The binder covers a stretch of PurS where a helix, bearing acidic, polar and aliphatic side chains, runs into a largely hydrophobic loop, with a strand and another loop at the margins. PurS is a subunit of bacterial phosphoribosylformylglycinamidine synthase, and the binder is an antibody Fv.

Target sequence: MPQVVVDVVLKPEISDPQGQAVLGALGRLGHTQVTGVRQGKHFVLDVEGSLSRADLEQIAETLLANPVIEDVELHLPTD

Starting design: VH: EVQLQQSGPVLVKPGASVKISCKASGYTSKSKIVHWVRQSNGKSLEWIGRIFAGTDSTSYKHNFKDKASLTVDKSSSTAYMELHSLTSEDSAVYYCARLRVVYWGQGTTLTVSS VL: QAVVTQESALTTSPGETVTLTCRSSTGAVEYNQTANWVQEKPDHLFTGLIAGDTYRLPGVPARFSGSLIGDKAALTITGAQTEDEAIYFCALTYGTGAVFGGGTKLTVL

Computed backbone of the complex, before any changes:
Amino acid sequence: MPQVVVDVVLKPEISDPQGQAVLGALGRLGHTQVTGVRQGKHFVLDVEGSLSRADLEQIAETLLANPVIEDVELHLPTD
Amino acid sequence: EVQLQQSGPVLVKPGASVKISCKASGYTSKSKIVHWVRQSNGKSLEWIGRIFAGTDSTSYKHNFKDKASLTVDKSSSTAYMELHSLTSEDSAVYYCARLRVVYWGQGTTLTVSS
Amino acid sequence: QAVVTQESALTTSPGETVTLTCRSSTGAVEYNQTANWVQEKPDHLFTGLIAGDTYRLPGVPARFSGSLIGDKAALTITGAQTEDEAIYFCALTYGTGAVFGGGTKLTVL
Repeated sequence: MPQVVVDVVLKPEISDPQGQAVLGALGRLGHTQVTGVRQGKHFVLDVEGSLSRADLEQIAETLLANPVIEDVELHLPTD
Repeated sequence: EVQLQQSGPVLVKPGASVKISCKASGYTSKSKIVHWVRQSNGKSLEWIGRIFAGTDSTSYKHNFKDKASLTVDKSSSTAYMELHSLTSEDSAVYYCARLRVVYWGQGTTLTVSS
Repeated sequence: QAVVTQESALTTSPGETVTLTCRSSTGAVEYNQTANWVQEKPDHLFTGLIAGDTYRLPGVPARFSGSLIGDKAALTITGAQTEDEAIYFCALTYGTGAVFGGGTKLTVL
């Protein structure tokens, strides 16, 4: 069964409060060489039949991401 | 900077159809959802529908399913809304909006008068 | 069918903090449903303020902030100014569409 991966990450200019919280905790644990943390969402879609790239872009923009603050990267099995 | 440029004001008689355009420029060329909204004299906002440019998939509020038809010309980055069978109650300002409806066109005033 | 409810009107004074709220009759019904805030000034000038519940758009003054408080979305103006007198609409967006609240007329006296 083919799998499509959709990675959703904050745009570089957007603050990541959860990443900042992790960074703070890393500092308190003594790992001060880590100077930044950014987290994202990783979706794995099990697909029966076919979805076009346009269909996947629609799914990502409408359901998986907020396009104001996030970027999407699609990873298709047929490349 | 996101910019949405709409076509100019329209005056038509009842029963006519009109087509309103919305051209995106700037960074919004990557976002493919276009929403359409109207504002009547009572100042309420009504969501009409949206189109996803990549698939041409449309969704309409129930009361606009027979009133509006949404299309996109991908080569010009221009969305269109055609309004059918116009009555005086369709007189309003019509807007396109993008990116979670936070970027708005300047509006297109439609006047339907006998 | 979702109904989005906002205060019809609020009055504040320059320098005060005011919070506008936005509630859906159905709550969150889709994944990634967000509240978004727009300001309307004369003549029909719509300016986006907040997207995705909390993200303040570029160019929007820092006194504007978005948050979630319980089952409501909120727009807070910290240190209101006279130019903030406007109508503020909440829009809930989701994969298939959007629903607007009735708008809150904010008066700054």

All structures and outcomes here were computed rather than measured, so effects on binding are plausible estimates at best. H: and L: mark the binder's heavy and light chains, each numbered sequentially, while unprefixed residues belong to the target. Each step was compared with the working design, the best one up to that point.

## Step 1

H:T55N replaced a threonine that lay against Ala54 and hydrogen-bonded to Gln58, and H:L99N a leucine resting on Pro67 and Val68. Predicted affinity was essentially unchanged, and neither substitution was kept. H:Asn55 bonded to Asp55 and Gln58, whereas H:Asn99 only grazed the loop, so a polar gain may have offset lost packing.

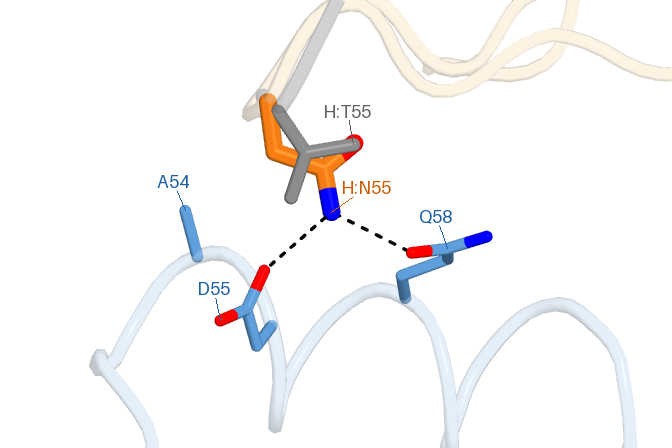
H:T55N beside Ala54, Asp55 and Gln58, with the old side chain gray, the new one orange and target residues blue. Here and below, any dashes link polar atoms that lie close in one sampled model; the text follows the consensus of the predictions, so the two can differ.

## Step 2

H:K30N changed a lysine that skimmed Glu61, and L:N32L an asparagine hydrogen-bonded to the backbone of Leu63 and Ala65. The modelled interaction got weaker, and the pair was dropped. No reliable pose emerged, but leucine's side chain cannot form those bonds, which suggests one cause.

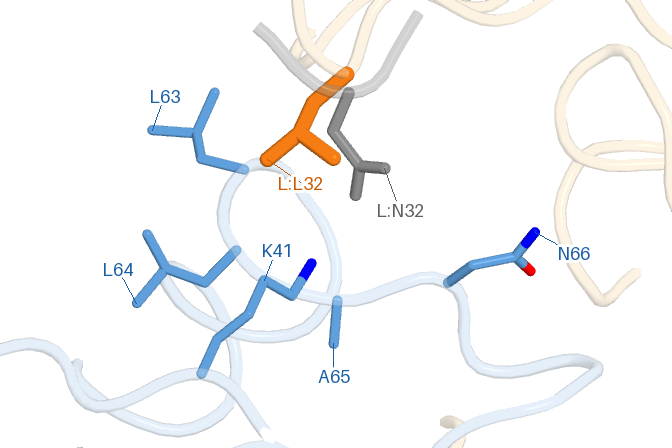
L:N32L near Leu63, Leu64 and Ala65.

## Step 3

H:T55H altered the contact with Ala54 and Gln58, while H:R100N replaced an arginine that bonded to the Ala65 backbone and leaned on Val68. Predicted affinity was lower, so the starting design stayed. The new contacts were uncertain; asparagine may have been too short to stand in for arginine.

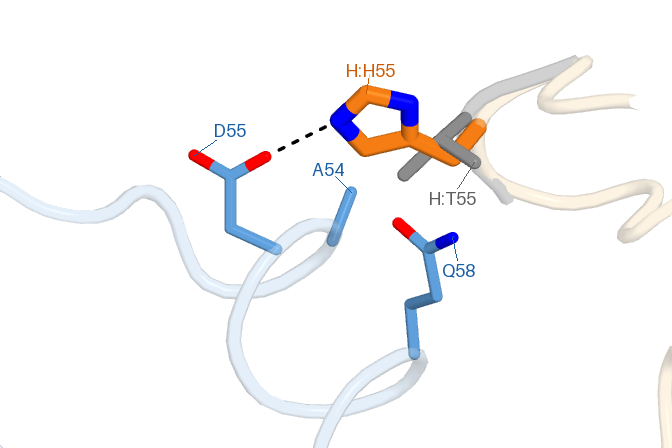
H:T55H with Ala54, Asp55 and Gln58.

## Step 4

L:Y31H and L:Y55R exchanged two tyrosines, the first lying against Phe43 and Leu63, the second against Ile14, Val68 and Ile69. The modelled interaction became far weaker, and both were discarded. The binder could not be placed with confidence, but more polar side chains probably suited these hydrophobic patches poorly.

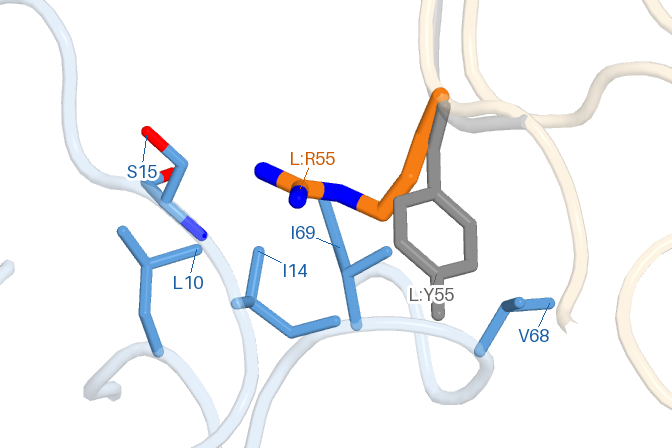
L:Y55R laid onto the earlier design's pose, near Ile14, Val68 and Ile69.

## Step 5

H:S31T changed a serine hydrogen-bonded to Glu61, and L:Y55D the tyrosine covering Ile14, Val68 and Ile69. With lower predicted affinity and no dependable pose, the variant was set aside. A carboxylate would plausibly be costly on that nonpolar patch, although the threonine may have contributed.

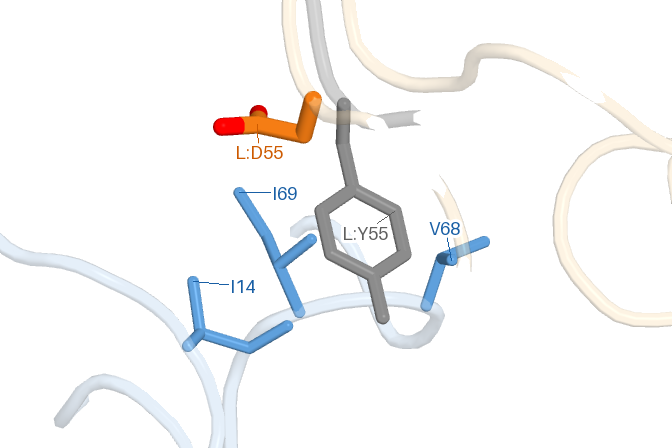
L:Y55D with Ile14, Val68 and Ile69.

## Step 6

H:I33L replaced an isoleucine touching Glu61 and Thr62, and H:S57N a serine hydrogen-bonded to Gln58. The modelled interaction got stronger, and both entered the working design.

H:Leu33 rested on Thr62 and bonded to Glu61 through its own backbone. H:Asn57 kept the Gln58 bond and added packing there. Elsewhere, H:Tyr27 reached Lys11 and the Val68 backbone. A closer fit along the helix seems likely, though neither substitution was tested alone.

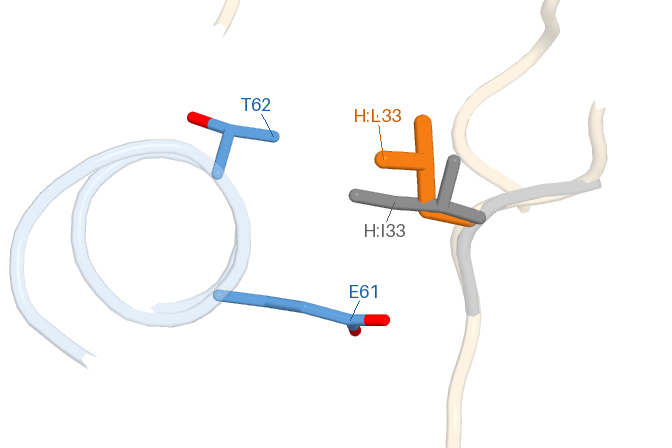
H:I33L beside Glu61 and Thr62.

## Step 7

H:L99F changed the leucine on Pro67 and Val68, and H:R100W the arginine at Ala65 and Val68. With them came L:G52S, at a glycine brushing Asn66, and L:T96L, at a threonine without a lasting contact. Predicted affinity was higher, and all four were carried forward.

H:Phe99 still covered Pro67 and Val68. H:Trp100 lay across Ala65, Asn66 and Pro67 and hydrogen-bonded to the Glu61 backbone. L:Ser52 met Ile69, L:Leu96 met Thr62 and Leu63, and H:Val102 now touched Val68. Broader nonpolar coverage presumably outweighed losing the H:Tyr27 contacts and the bond from L:Asn32 to Ala65.

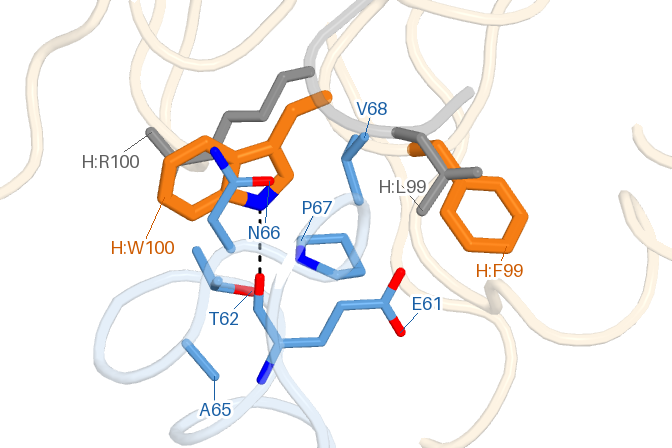
H:R100W and H:L99F with Glu61, Ala65, Asn66, Pro67 and Val68.

## Step 8

H:L33N changed the leucine at Glu61, and H:F52V the ring spanning Glu57, Gln58 and Glu61. L:L57Y replaced a leucine just reaching Val68, and L:L96Q another seated on Thr62 and Leu63. Predicted affinity was much lower, and none was retained. The pose was unresolved, but removing hydrophobic bulk at three helix contacts is a likely explanation.

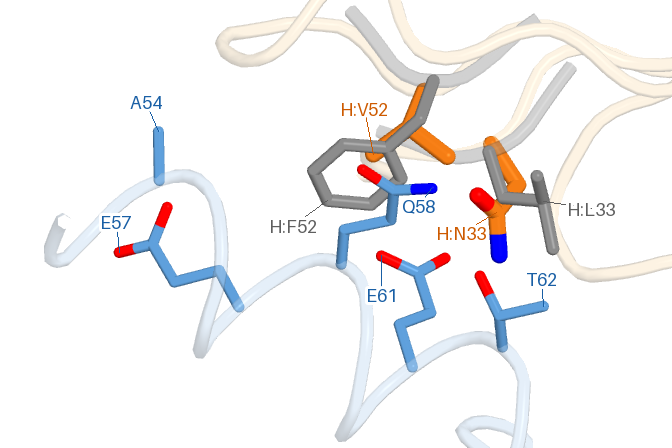
H:F52V and H:L33N laid onto the earlier design's pose, by Glu57, Gln58, Glu61 and Thr62.

## Step 9

H:G54R replaced a glycine that scarcely met Ala54, and L:E30G a glutamate with no persistent target contact. The result was a far weaker modelled interaction, without a trustworthy pose, and the working design stood. The original contacts do not explain so large a loss.

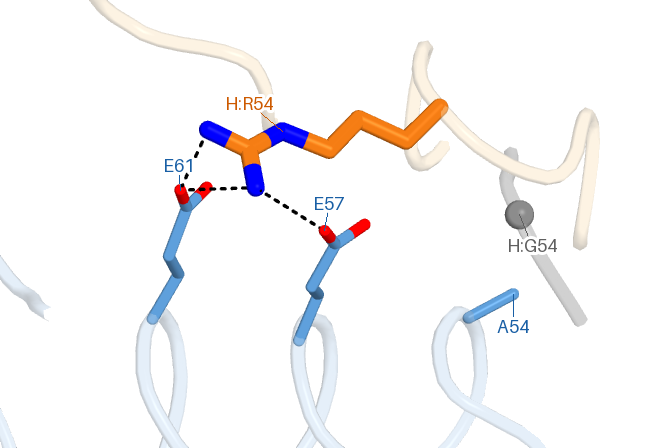
H:G54R near Ala54, Glu57 and Glu61.

## Step 10

H:L33Y, H:F99Y and L:N32Y put tyrosine at positions contacting, respectively, Glu61, the Pro67–Val68 pair and the Leu63 backbone. L:L57I altered a marginal contact with Val68. Predicted affinity fell sharply, and all four were dropped. No pose was convincing; the larger side chains may have crowded sites that were already filled.

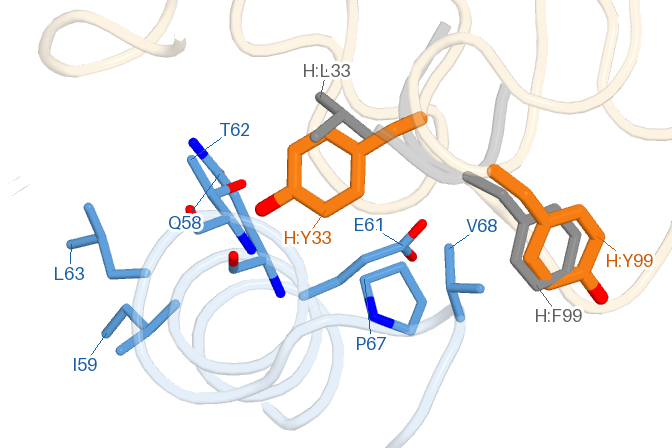
H:L33Y and H:F99Y laid onto the earlier design's pose, with Glu61, Thr62, Pro67 and Val68.

## Step 11

H:G54R, at the glycine near Ala54, was now paired with L:Y31F, whose tyrosine by then only brushed Lys41, Phe43 and Leu63. The modelled interaction held about level, so neither was adopted.

L:Phe31 settled against Phe43 and Leu63. H:Arg54 touched Ala54 and formed a salt bridge with Glu57, but H:Lys32 lost its own, apparently an even trade. Since arginine was tolerated here, the loss in step 9 probably involved L:E30G, alone or in combination.

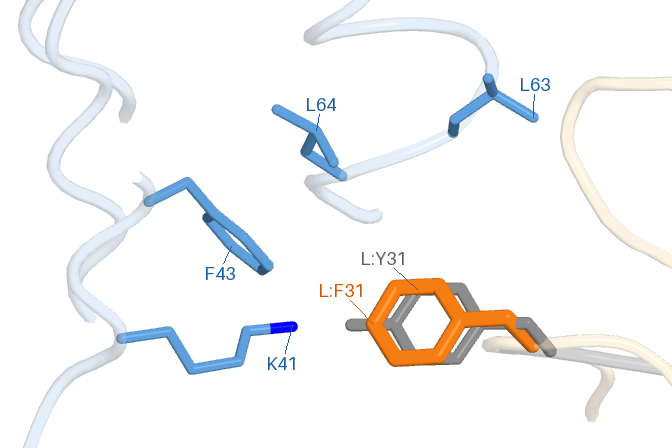
L:Y31F with Lys41, Phe43 and Leu63.

## Step 12

H:A53S and L:Y94S introduced serines at two positions lacking steady contact with the target. Predicted affinity came out higher, and both joined the working design. Neither serine held a contact either, so direct interactions do not account for the gain. An effect on the binder's loop shapes is possible.

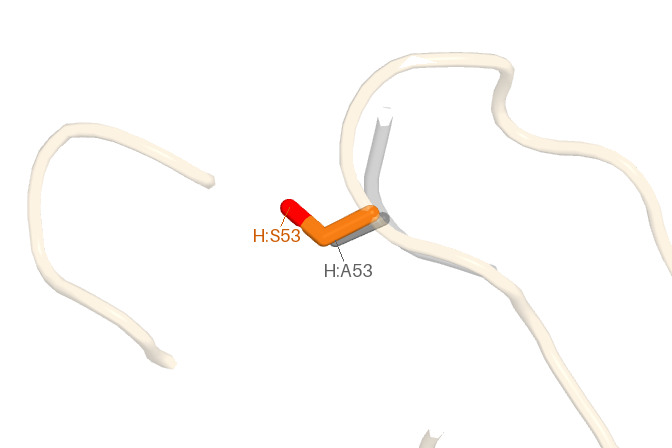
H:A53S, with no target residue close enough to be drawn.

## Step 13

H:F52Y changed the ring over Glu57, Gln58 and Glu61, and L:Y31N the ring on Leu63. L:N32T replaced the asparagine bonded to the Leu63 and Leu64 backbone, and L:G95I a glycine sharing a backbone-to-backbone hydrogen bond with Thr62. The modelled interaction weakened greatly, and the set was rejected. With the pose uncertain, disruption of the light chain's fit at the helix end is only an inference.

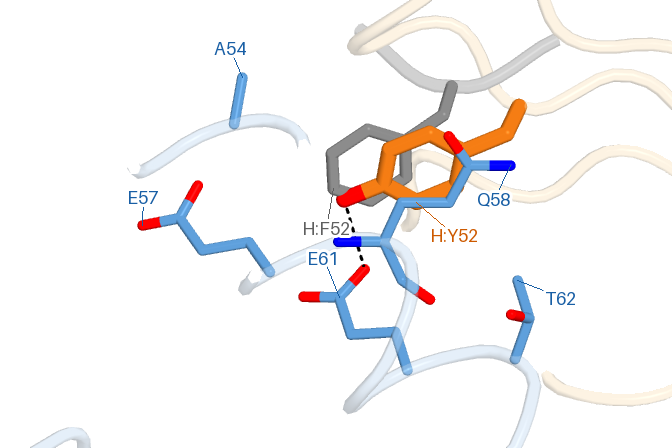
H:F52Y beside Glu57, Gln58 and Glu61.

## Step 14

H:F99E replaced the phenylalanine on Pro67 and Val68, and L:G95F the glycine bonded to Thr62. Predicted affinity was far lower, leaving the working design as it was.

H:Glu99 hardly reached the loop. L:Phe95 touched Leu63, but L:Leu96 lost Thr62 and Leu63, and H:Trp100 lost Ala65. Both a charge facing nonpolar residues and added bulk at a close backbone contact could have hurt.

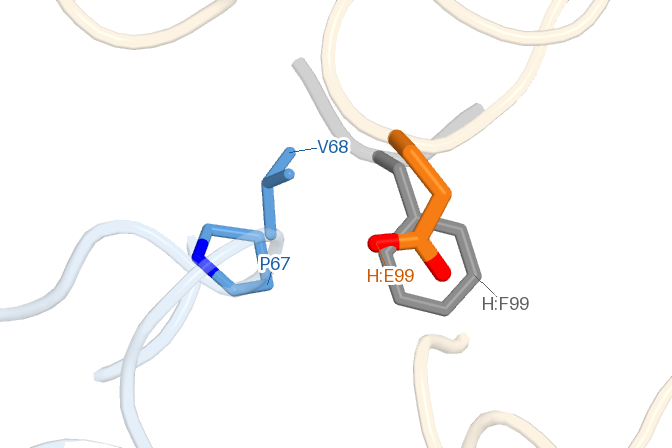
H:F99E with Pro67 and Val68.

## Step 15

H:T55S removed a methyl group from the threonine at Ala54 and Gln58, and L:S52G returned the serine on Ile69 to glycine. A weaker modelled interaction followed, and neither was kept. H:Ser55 only skimmed the helix, L:Gly52 left Ile69, and H:Leu33 lost its backbone bond to Glu61. Even these small side chains seem to have helped seat the binder.

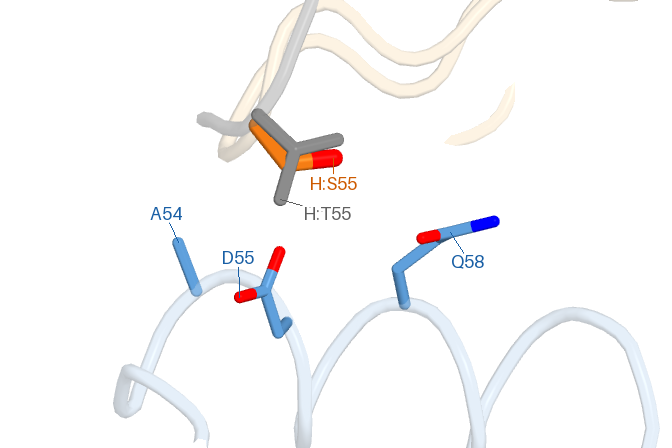
H:T55S near Ala54, Asp55 and Gln58.

## The design and its target

The best design came from step 12, with a confidently modelled interface and far higher predicted affinity than the start. It carried H:I33L, H:A53S, H:S57N, H:L99F, H:R100W, L:G52S, L:Y94S and L:T96L.

Final design: VH: EVQLQQSGPVLVKPGASVKISCKASGYTSKSKLVHWVRQSNGKSLEWIGRIFSGTDNTSYKHNFKDKASLTVDKSSSTAYMELHSLTSEDSAVYYCARFWVVYWGQGTTLTVSS VL: QAVVTQESALTTSPGETVTLTCRSSTGAVEYNQTANWVQEKPDHLFTGLIASDTYRLPGVPARFSGSLIGDKAALTITGAQTEDEAIYFCALTSGLGAVFGGGTKLTVL

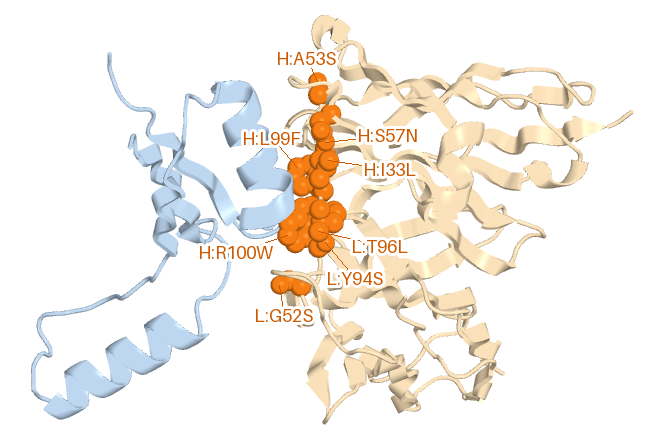
The final complex, with the target pale blue, the binder pale orange and side chains that differ from the start as orange spheres.

Because substitutions came in groups, preferences at single positions remain inferences. Along the helix, the predictions favor polar partners backed by packing: H:Lys32 for Glu57, H:Thr55 and H:Asn57 for Gln58, and H:Ser31 for Glu61, supported by hydrophobic H:Leu33 and H:Phe52. At the helix end, they favor an amide at L:32 and glycine at L:95 for hydrogen bonds to the target backbone, with L:Leu96 and an aromatic ring at L:31 against Leu63.

Over the loop from Ala65 to Ile69, they favor broad aromatic cover from H:Phe99, H:Trp100 and L:Tyr55, with L:Ser52 alongside. They argue against charges facing that hydrophobic patch, bulky replacements at L:32 or L:95, and trimming side chains that lie along the helix.